The binder covered a largely polar surface on an SRPBCC family protein from Micrococcaceae, where two helices lie beside a loop and the neighboring strands. The helices offered small nonpolar side chains, a tryptophan and several acidic residues, the loop offered exposed backbone, and the strands contributed a methionine and a lysine. The binder, a helical miniprotein of 85 residues, faced this surface with its second and third helices.

Target sequence: MPVVEENVVIARPPQEVFDFLSKFENIAVYDSSVMSSGQVGDGPLGVGSRGKGTSKVMGRQFDWVVEISEFDPPRRMVSRSVEGKLDFTITFTLEASDGGTRVTQRIEAGSGLGGIFGKLADSMVERAQGRTVRANLDTLAEWLADHPST

Starting binder sequence: SRRVRELAERILENAFSDPEDALDDFQDLEEALADASKSVKRLLRKVRYKYVEYLKKANAGKATEADRRRIDRFMRENLQAIVDA

Predicted structure:
Amino acid sequence: MPVVEENVVIARPPQEVFDFLSKFENIAVYDSSVMSSGQVGDGPLGVGSRGKGTSKVMGRQFDWVVEISEFDPPRRMVSRSVEGKLDFTITFTLEASDGGTRVTQRIEAGSGLGGIFGKLADSMVERAQGRTVRANLDTLAEWLADHPST
Amino acid sequence: SRRVRELAERILENAFSDPEDALDDFQDLEEALADASKSVKRLLRKVRYKYVEYLKKANAGKATEADRRRIDRFMRENLQAIVDA
């Protein structure tokens, strides 16, 4: 069941946007809920690659490990939680759009979020997550604007 | 507001000694400024990602003292502008 989906248009080619998004260490740059993030191991990115990090959401801090389950540059990447208390899936979809890229981020959460935030109404969690995803996508767009390719 | 000023001050105090607390305070500052102007929110996002860029460089052992002074000055100037807005 989807929890949050937002998009932004970035005036950069899909390959460039995808290359930035696919690096686990870059998550902390644009996602303000992420305190640290990085790749597990040193291999090339693809299906089965893992990222780890620490996040704070709605006042609760937790560690996570994700694994790439779909990797189709420059159009799509899907990551799923594989360790920790949360069950979530993060999907990035990139579409060419008038000389730029439409980036859609979808975050689907299972029962694990309810367990961690179990006292809060689902509508409050979804609303707070929606604002966070919106802000993260704005940061992504602003970062890419501040770091033009030559 | 007093909350915005306090968070900005805590970020600056912790930026080099306790980055996790500084990033936590950035998240709280973002929430406190949810209804601020677009330009204020954009400036906050830029301050944060410049700080994260520094942290990545420092964690890789590549940050110089000049890098540290540059980010410190940048954060102080721009967080003050946010407080004053």

All structures here were modelled, and all effects on binding were computed from them rather than measured. Each trial made two substitutions in the template, meaning the best binder design up to that point, and was compared with it.

Trial 1 changed Q to F at position 27 and R to E at position 45. My guess from the modelling is that this greatly weakened binding. Binder Q27, on helix 2, had hydrogen-bonded to the backbone of target K56. Binder R45, on helix 3, had rested against target T139 and formed a salt bridge with target E142. The variant could not be placed reliably, so its contacts were unknown, but phenylalanine cannot supply that hydrogen bond, and glutamate would probably repel E142. The starting design remained the template.

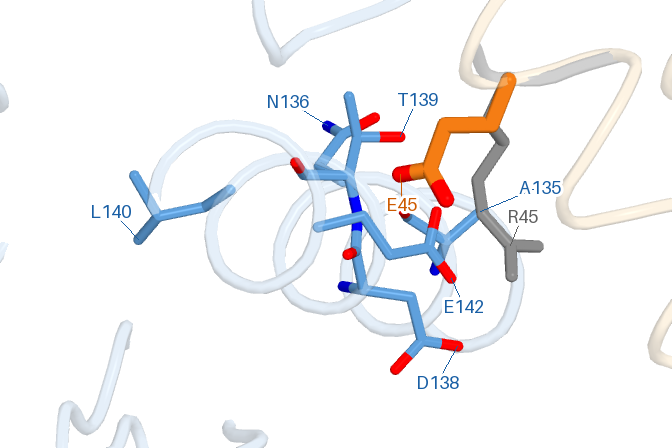
R to E at position 45, overlaid on the template's pose near target T139 and E142, with the old side chain gray, the new one orange and target residues blue. Dashes in these pictures mark polar contacts in a single prediction; the discussion ignores those that don't recur across predictions.

Trial 2 changed Q to K at position 27 and V to A at position 52. Per the model, binding moved sharply downward. Binder V52 had nestled against target A28 and V29, a small nonpolar patch. No dependable pose emerged. Alanine may have been too short to cover the patch, or lysine a poor replacement for glutamine against the target backbone.

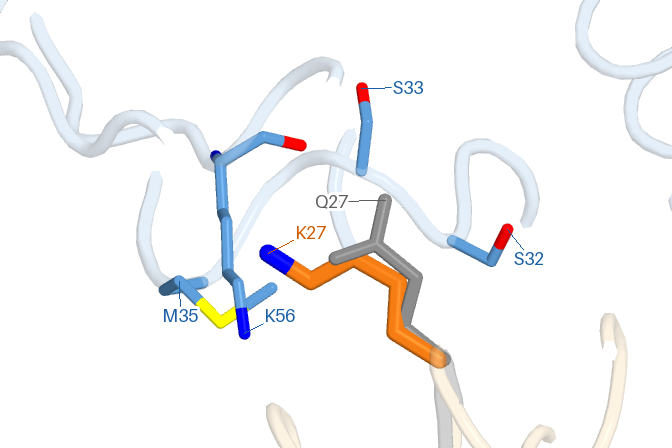
Q to K at position 27, overlaid on the template's pose near target S33 and K56.

Trial 3 checked D to E at position 24 and R to H at position 45 in silico, and the pair looked like a large downgrade. Binder D24 had formed a salt bridge with target K56. Glutamate kept the charge on a longer arm, while histidine, short and mostly neutral, was unlikely to preserve arginine's bridge to target E142. The variant's placement was too uncertain to tell which mattered.

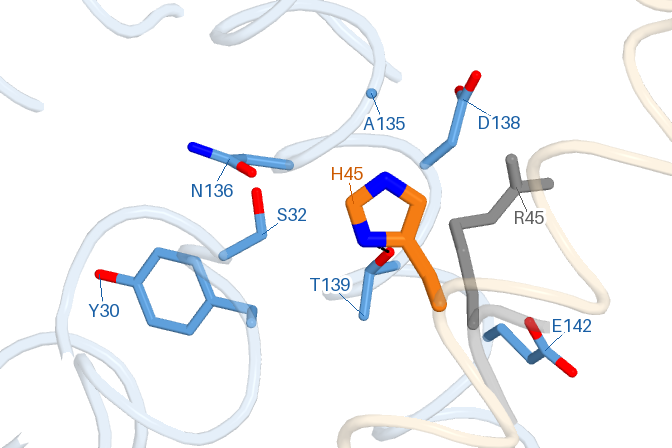
R to H at position 45, with target D138, T139 and E142.

Trial 4 changed E to F at position 20 and R to I at position 48. Going by the prediction, I would guess that binding weakened greatly. Binder E20 had only grazed target M35 and Q61, whereas binder R48 had lain against target S32 and hydrogen-bonded to the backbone of A28, V29, D31 and V34. Arginine's broad tip suits exposed backbone carbonyls, and isoleucine's side chain offers them nothing. That seemed the likelier cause, though no trustworthy pose was available to support it.

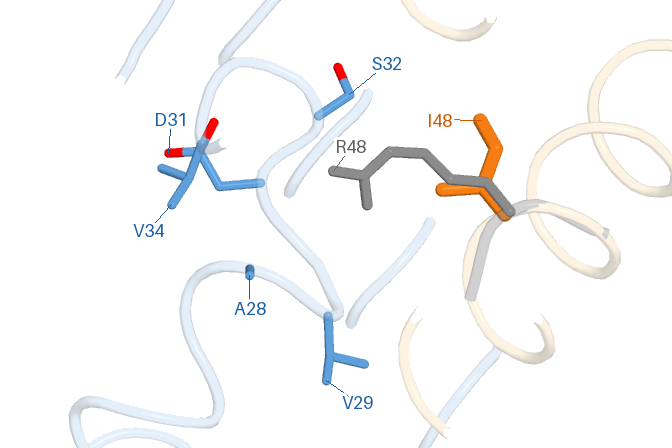
R to I at position 48, overlaid on the template's pose near target A28, D31 and V34.

Trial 5 changed L to M at position 23 and R to H at position 48. Modelled binding fell far below the template's. Binder L23 had made a nonpolar contact with target M35, which methionine could plausibly keep. Histidine, however, probably lacked the reach to replace arginine along the target loop. The new contacts could not be resolved.

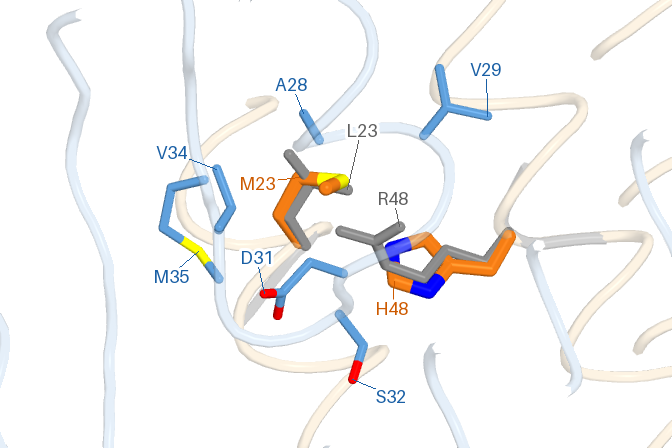
R to H at position 48 and L to M at position 23, overlaid on the template's pose near target D31, S32 and M35.

Trial 6 changed R to I at position 45 and V to A at position 52, and in silico it looked like a major step down. The variant found no convincing position on the target. It gave up both the charge facing target E142 and some of the bulk covering target A28 and V29, and either loss might have been enough.

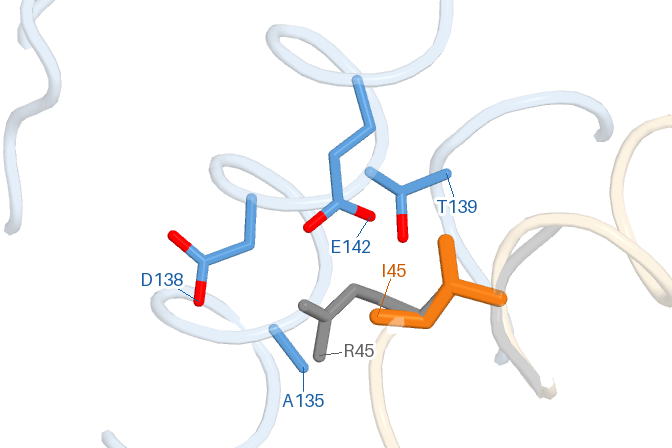
R to I at position 45, overlaid on the template's pose near target T139 and E142.

Trial 7 changed R to S at position 48 and Y to F at position 49. My reading of the prediction is that binding became much weaker. Binder Y49 had set its ring against target T139 and W143 and hydrogen-bonded to target D146. Phenylalanine kept the ring without the hydroxyl, and serine was presumably too short to span the target loop. With the pose in doubt, neither explanation could be confirmed.

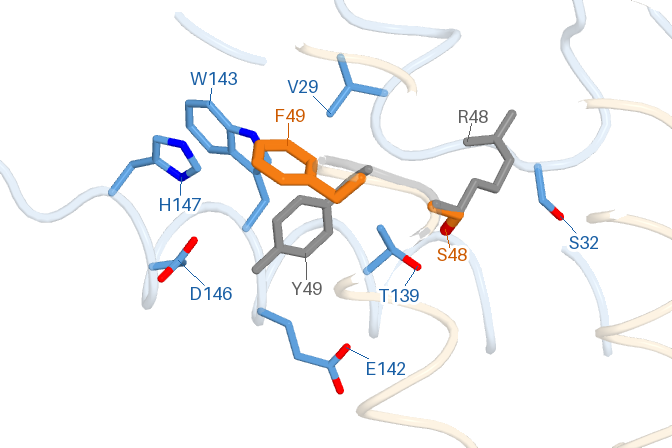
Y to F at position 49 and R to S at position 48, overlaid on the template's pose near target S32, W143 and D146.

Trial 8, still built on the starting design, changed E to K at position 20 and D to S at position 24. Per the model, binding moved strongly upward. Binder K20 brushed target M35 and T54, much as glutamate had brushed M35 and Q61. At position 24, a serine hydrogen bond replaced the salt bridge to target K56. A small, neutral partner may have suited that lysine better, especially with acidic binder D28 nearby, but the two substitutions were not tested apart. Both entered the template.

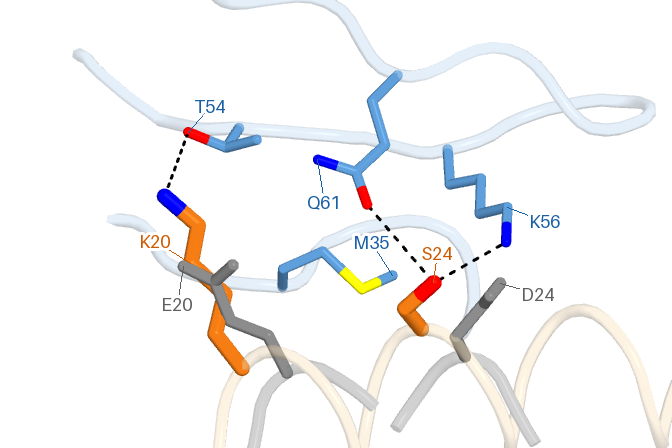
D to S at position 24 and E to K at position 20, with target M35, T54, K56 and Q61.

Trial 9 checked D to I at position 28 and E to R at position 53 computationally, and they looked like a steep downgrade. Binder D28 had formed a salt bridge with target K56, whereas isoleucine merely leaned on it. Binder E53 had hydrogen-bonded to target W143 and H147, whereas arginine bonded to and rested against H147 alone. Both carboxylates may have been useful, since lysine favors a negative partner and tryptophan's ring NH needs an acceptor.

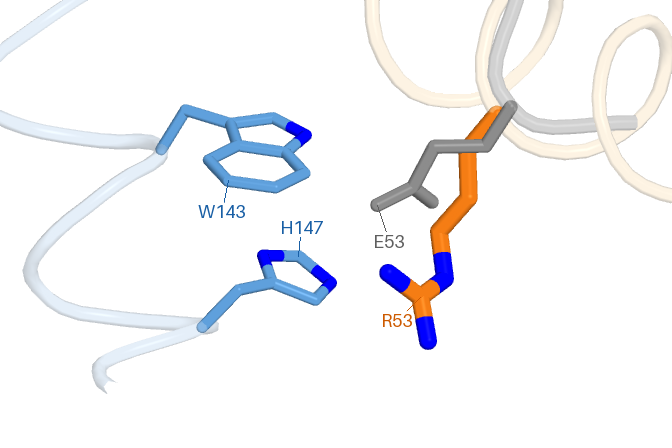
E to R at position 53, with target W143 and H147.

Trial 10 changed Q to D at position 27 and E to W at position 53. From the model, I would expect far weaker binding. In this template, binder Q27 touched target S33 and K56 while bonding to the latter's backbone. Aspartate is shorter and cannot donate a hydrogen bond, and tryptophan cannot accept one from target W143 as glutamate could. These remained possible causes, because no reliable complex was obtained.

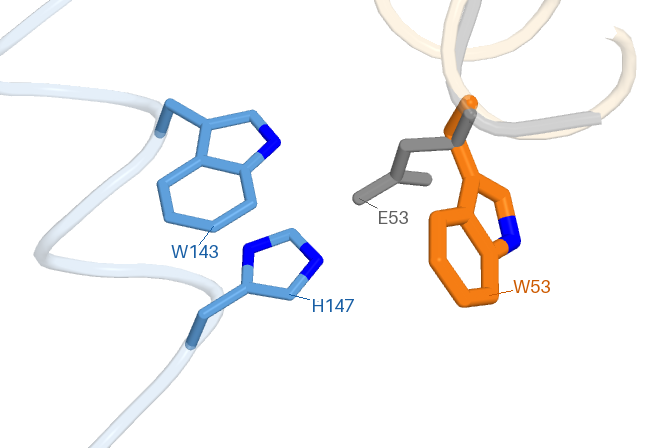
E to W at position 53, overlaid on the template's pose near target W143 and H147.

Trial 11 changed R to M at position 45 and R to K at position 48. Computed binding dropped steeply relative to the template. Here binder R45 had only skimmed target A135 and T139, while binder R48 still held the backbone of target A28, D31 and V34. Although the variant's pose was uncertain, the result suggested that positive charge alone was insufficient at position 48, as lysine lacks arginine's flat spread of hydrogen-bond donors.

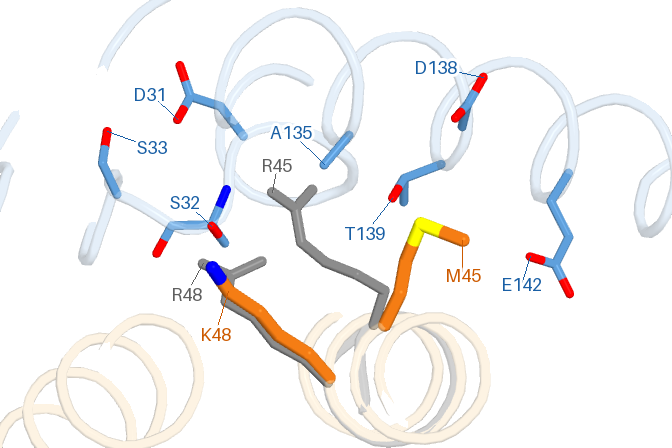
R to M at position 45 and R to K at position 48, overlaid on the template's pose near target D31, S32 and T139.

Trial 12 changed E to F at position 31 and R to K at position 68, and in silico it looked like an upgrade. Binder E31 had been in marginal contact with target M58, and F31 was just as marginally in contact with target T132. Position 68, on helix 4, made no consistent contact either way. Elsewhere, binder S24 gained a backbone hydrogen bond to target K56, but the substituted residues' own contacts did not explain the gain. Both substitutions were carried forward.

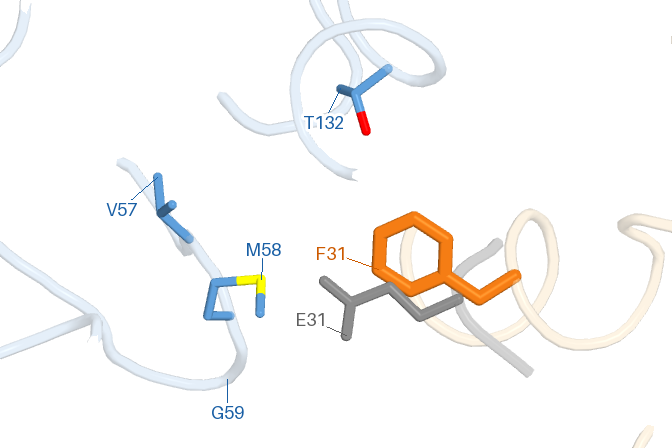
E to F at position 31, with target M58 and T132.

Trial 13 changed R to L at position 48 and V to L at position 52. My guess from the computation is that binding suffered greatly. The variant could not be positioned with any certainty. Leucine at 48 had no means of keeping the side-chain hydrogen bonds to the target loop, and leucine at 52 may have crowded target A28 and V29.

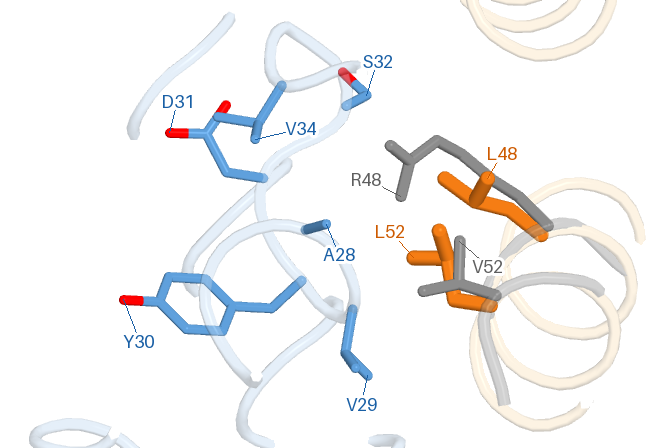
R to L at position 48 and V to L at position 52, overlaid on the template's pose near target A28, V29 and D31.

Trial 14 changed R to K at position 42 and K to I at position 56. Per the model, binding moved neither clearly up nor down. Binder K42 still touched target E142 but lost arginine's salt bridge. Binder I56 kept the contact with target E25 but lost lysine's hydrogen bond to target N26. These polar links appeared dispensable, unless the two effects cancelled. The template was kept.

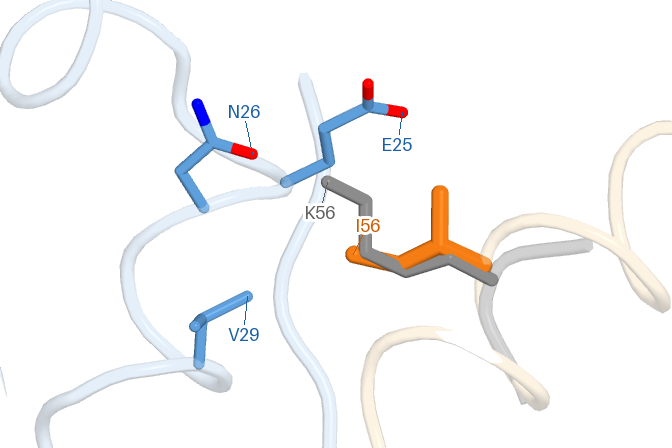
K to I at binder position 56, with target E25, N26 and V29.

Trial 15 checked K to F at position 20 and S to W at position 24 in silico, and the result looked like a severe downgrade. In the template, binder K20 lay against target M35 and hydrogen-bonded to T54, while binder S24 bonded to target K56. The variant shifted, bringing F20 onto target M124 and R127 and W24 onto target A128 and T132. Binder R45 lost its hold on target T139 and E142, and binder R48 lost its bond to the backbone of target D31. The large rings apparently favored another surface at the expense of helix 3's contacts.

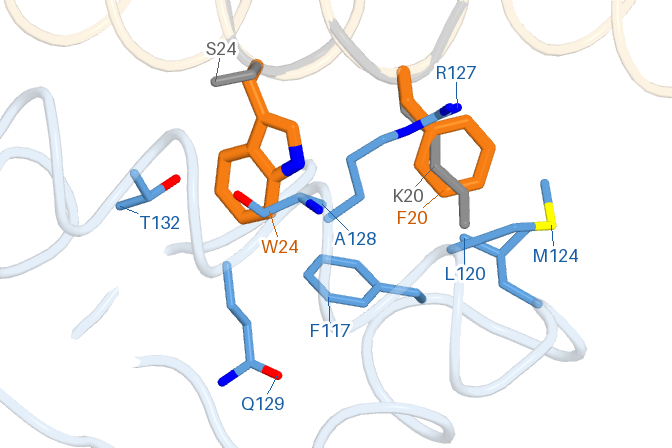
S to W at position 24 and K to F at position 20, with the old binder overlaid on the new pose near target M124, R127, A128 and T132.

Trial 16 changed S to D at position 24 and Q to R at position 80. I take the prediction to mean weaker binding. The restored aspartate exchanged serine's hydrogen bonds to target K56 for close contact and a salt bridge, and binder Q27 gained contact with target S33. Position 80, on helix 4, had no lasting contact before or after. This pointed toward position 24, and suggested that a salt bridge need not outperform well-placed hydrogen bonds.

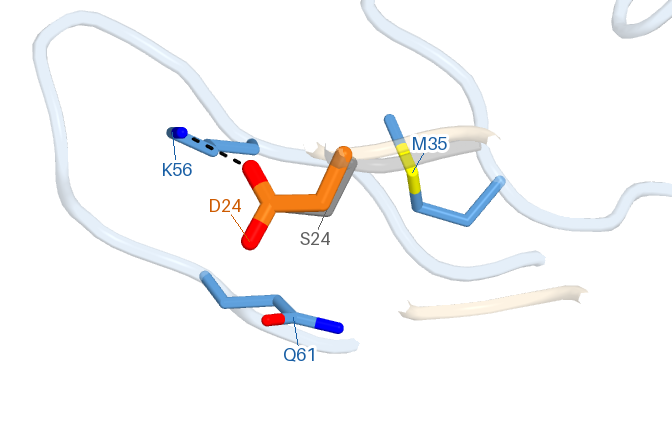
S to D at position 24, with target M35, K56 and Q61.

Trial 17 changed S to Y at position 24 and F to T at position 31. Predicted binding moved far downward. Binder Y24 pressed against target M35, K56 and Q61 and hydrogen-bonded to Q61, but serine's bonds to target K56 were gone. Binder T31 lost phenylalanine's faint touch on target T132. The added packing seemingly did not repay what was lost at one or both positions.

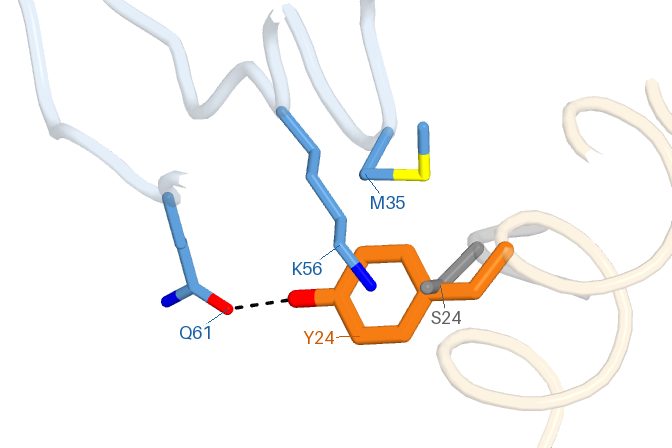
S to Y at position 24, with target M35, K56 and Q61.

The best design overall came from trial 12 and was predicted to bind far better than the start, with a confidently modelled interface. It carried E to K at position 20, D to S at position 24, E to F at position 31 and R to K at position 68.

Final binder sequence: SRRVRELAERILENAFSDPKDALSDFQDLEFALADASKSVKRLLRKVRYKYVEYLKKANAGKATEADKRRIDRFMRENLQAIVDA

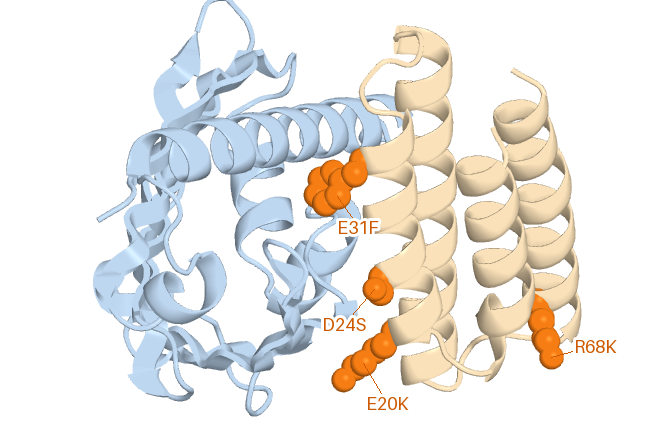
The whole final complex, with the target pale blue, the binder pale orange and the side chains that differ from the start as orange spheres.

On binder helix 3, the predictions favored arginine at 48 to bond to the backbone around the target loop. Every variant that replaced it fared far worse, although each also carried another substitution. Around it they favored arginine at 45 for target T139 and E142, tyrosine at 49 for target W143 and D146, valine at 52 for target A28 and V29, and glutamate at 53 for target W143 and H147. Binder positions 42 and 56 seemed more forgiving.

On helix 2, they favored surrounding target K56 with polar partners: a small serine at 24, glutamine at 27 and aspartate at 28. Binder K20 and L23 covered target M35, and binder E30, never varied, hydrogen-bonded to target S32. The changes to avoid, as far as these paired predictions showed, were bulky aromatics at 24, resizing the valine at 52, and giving up the side-chain hydrogen bonds to the target's backbone.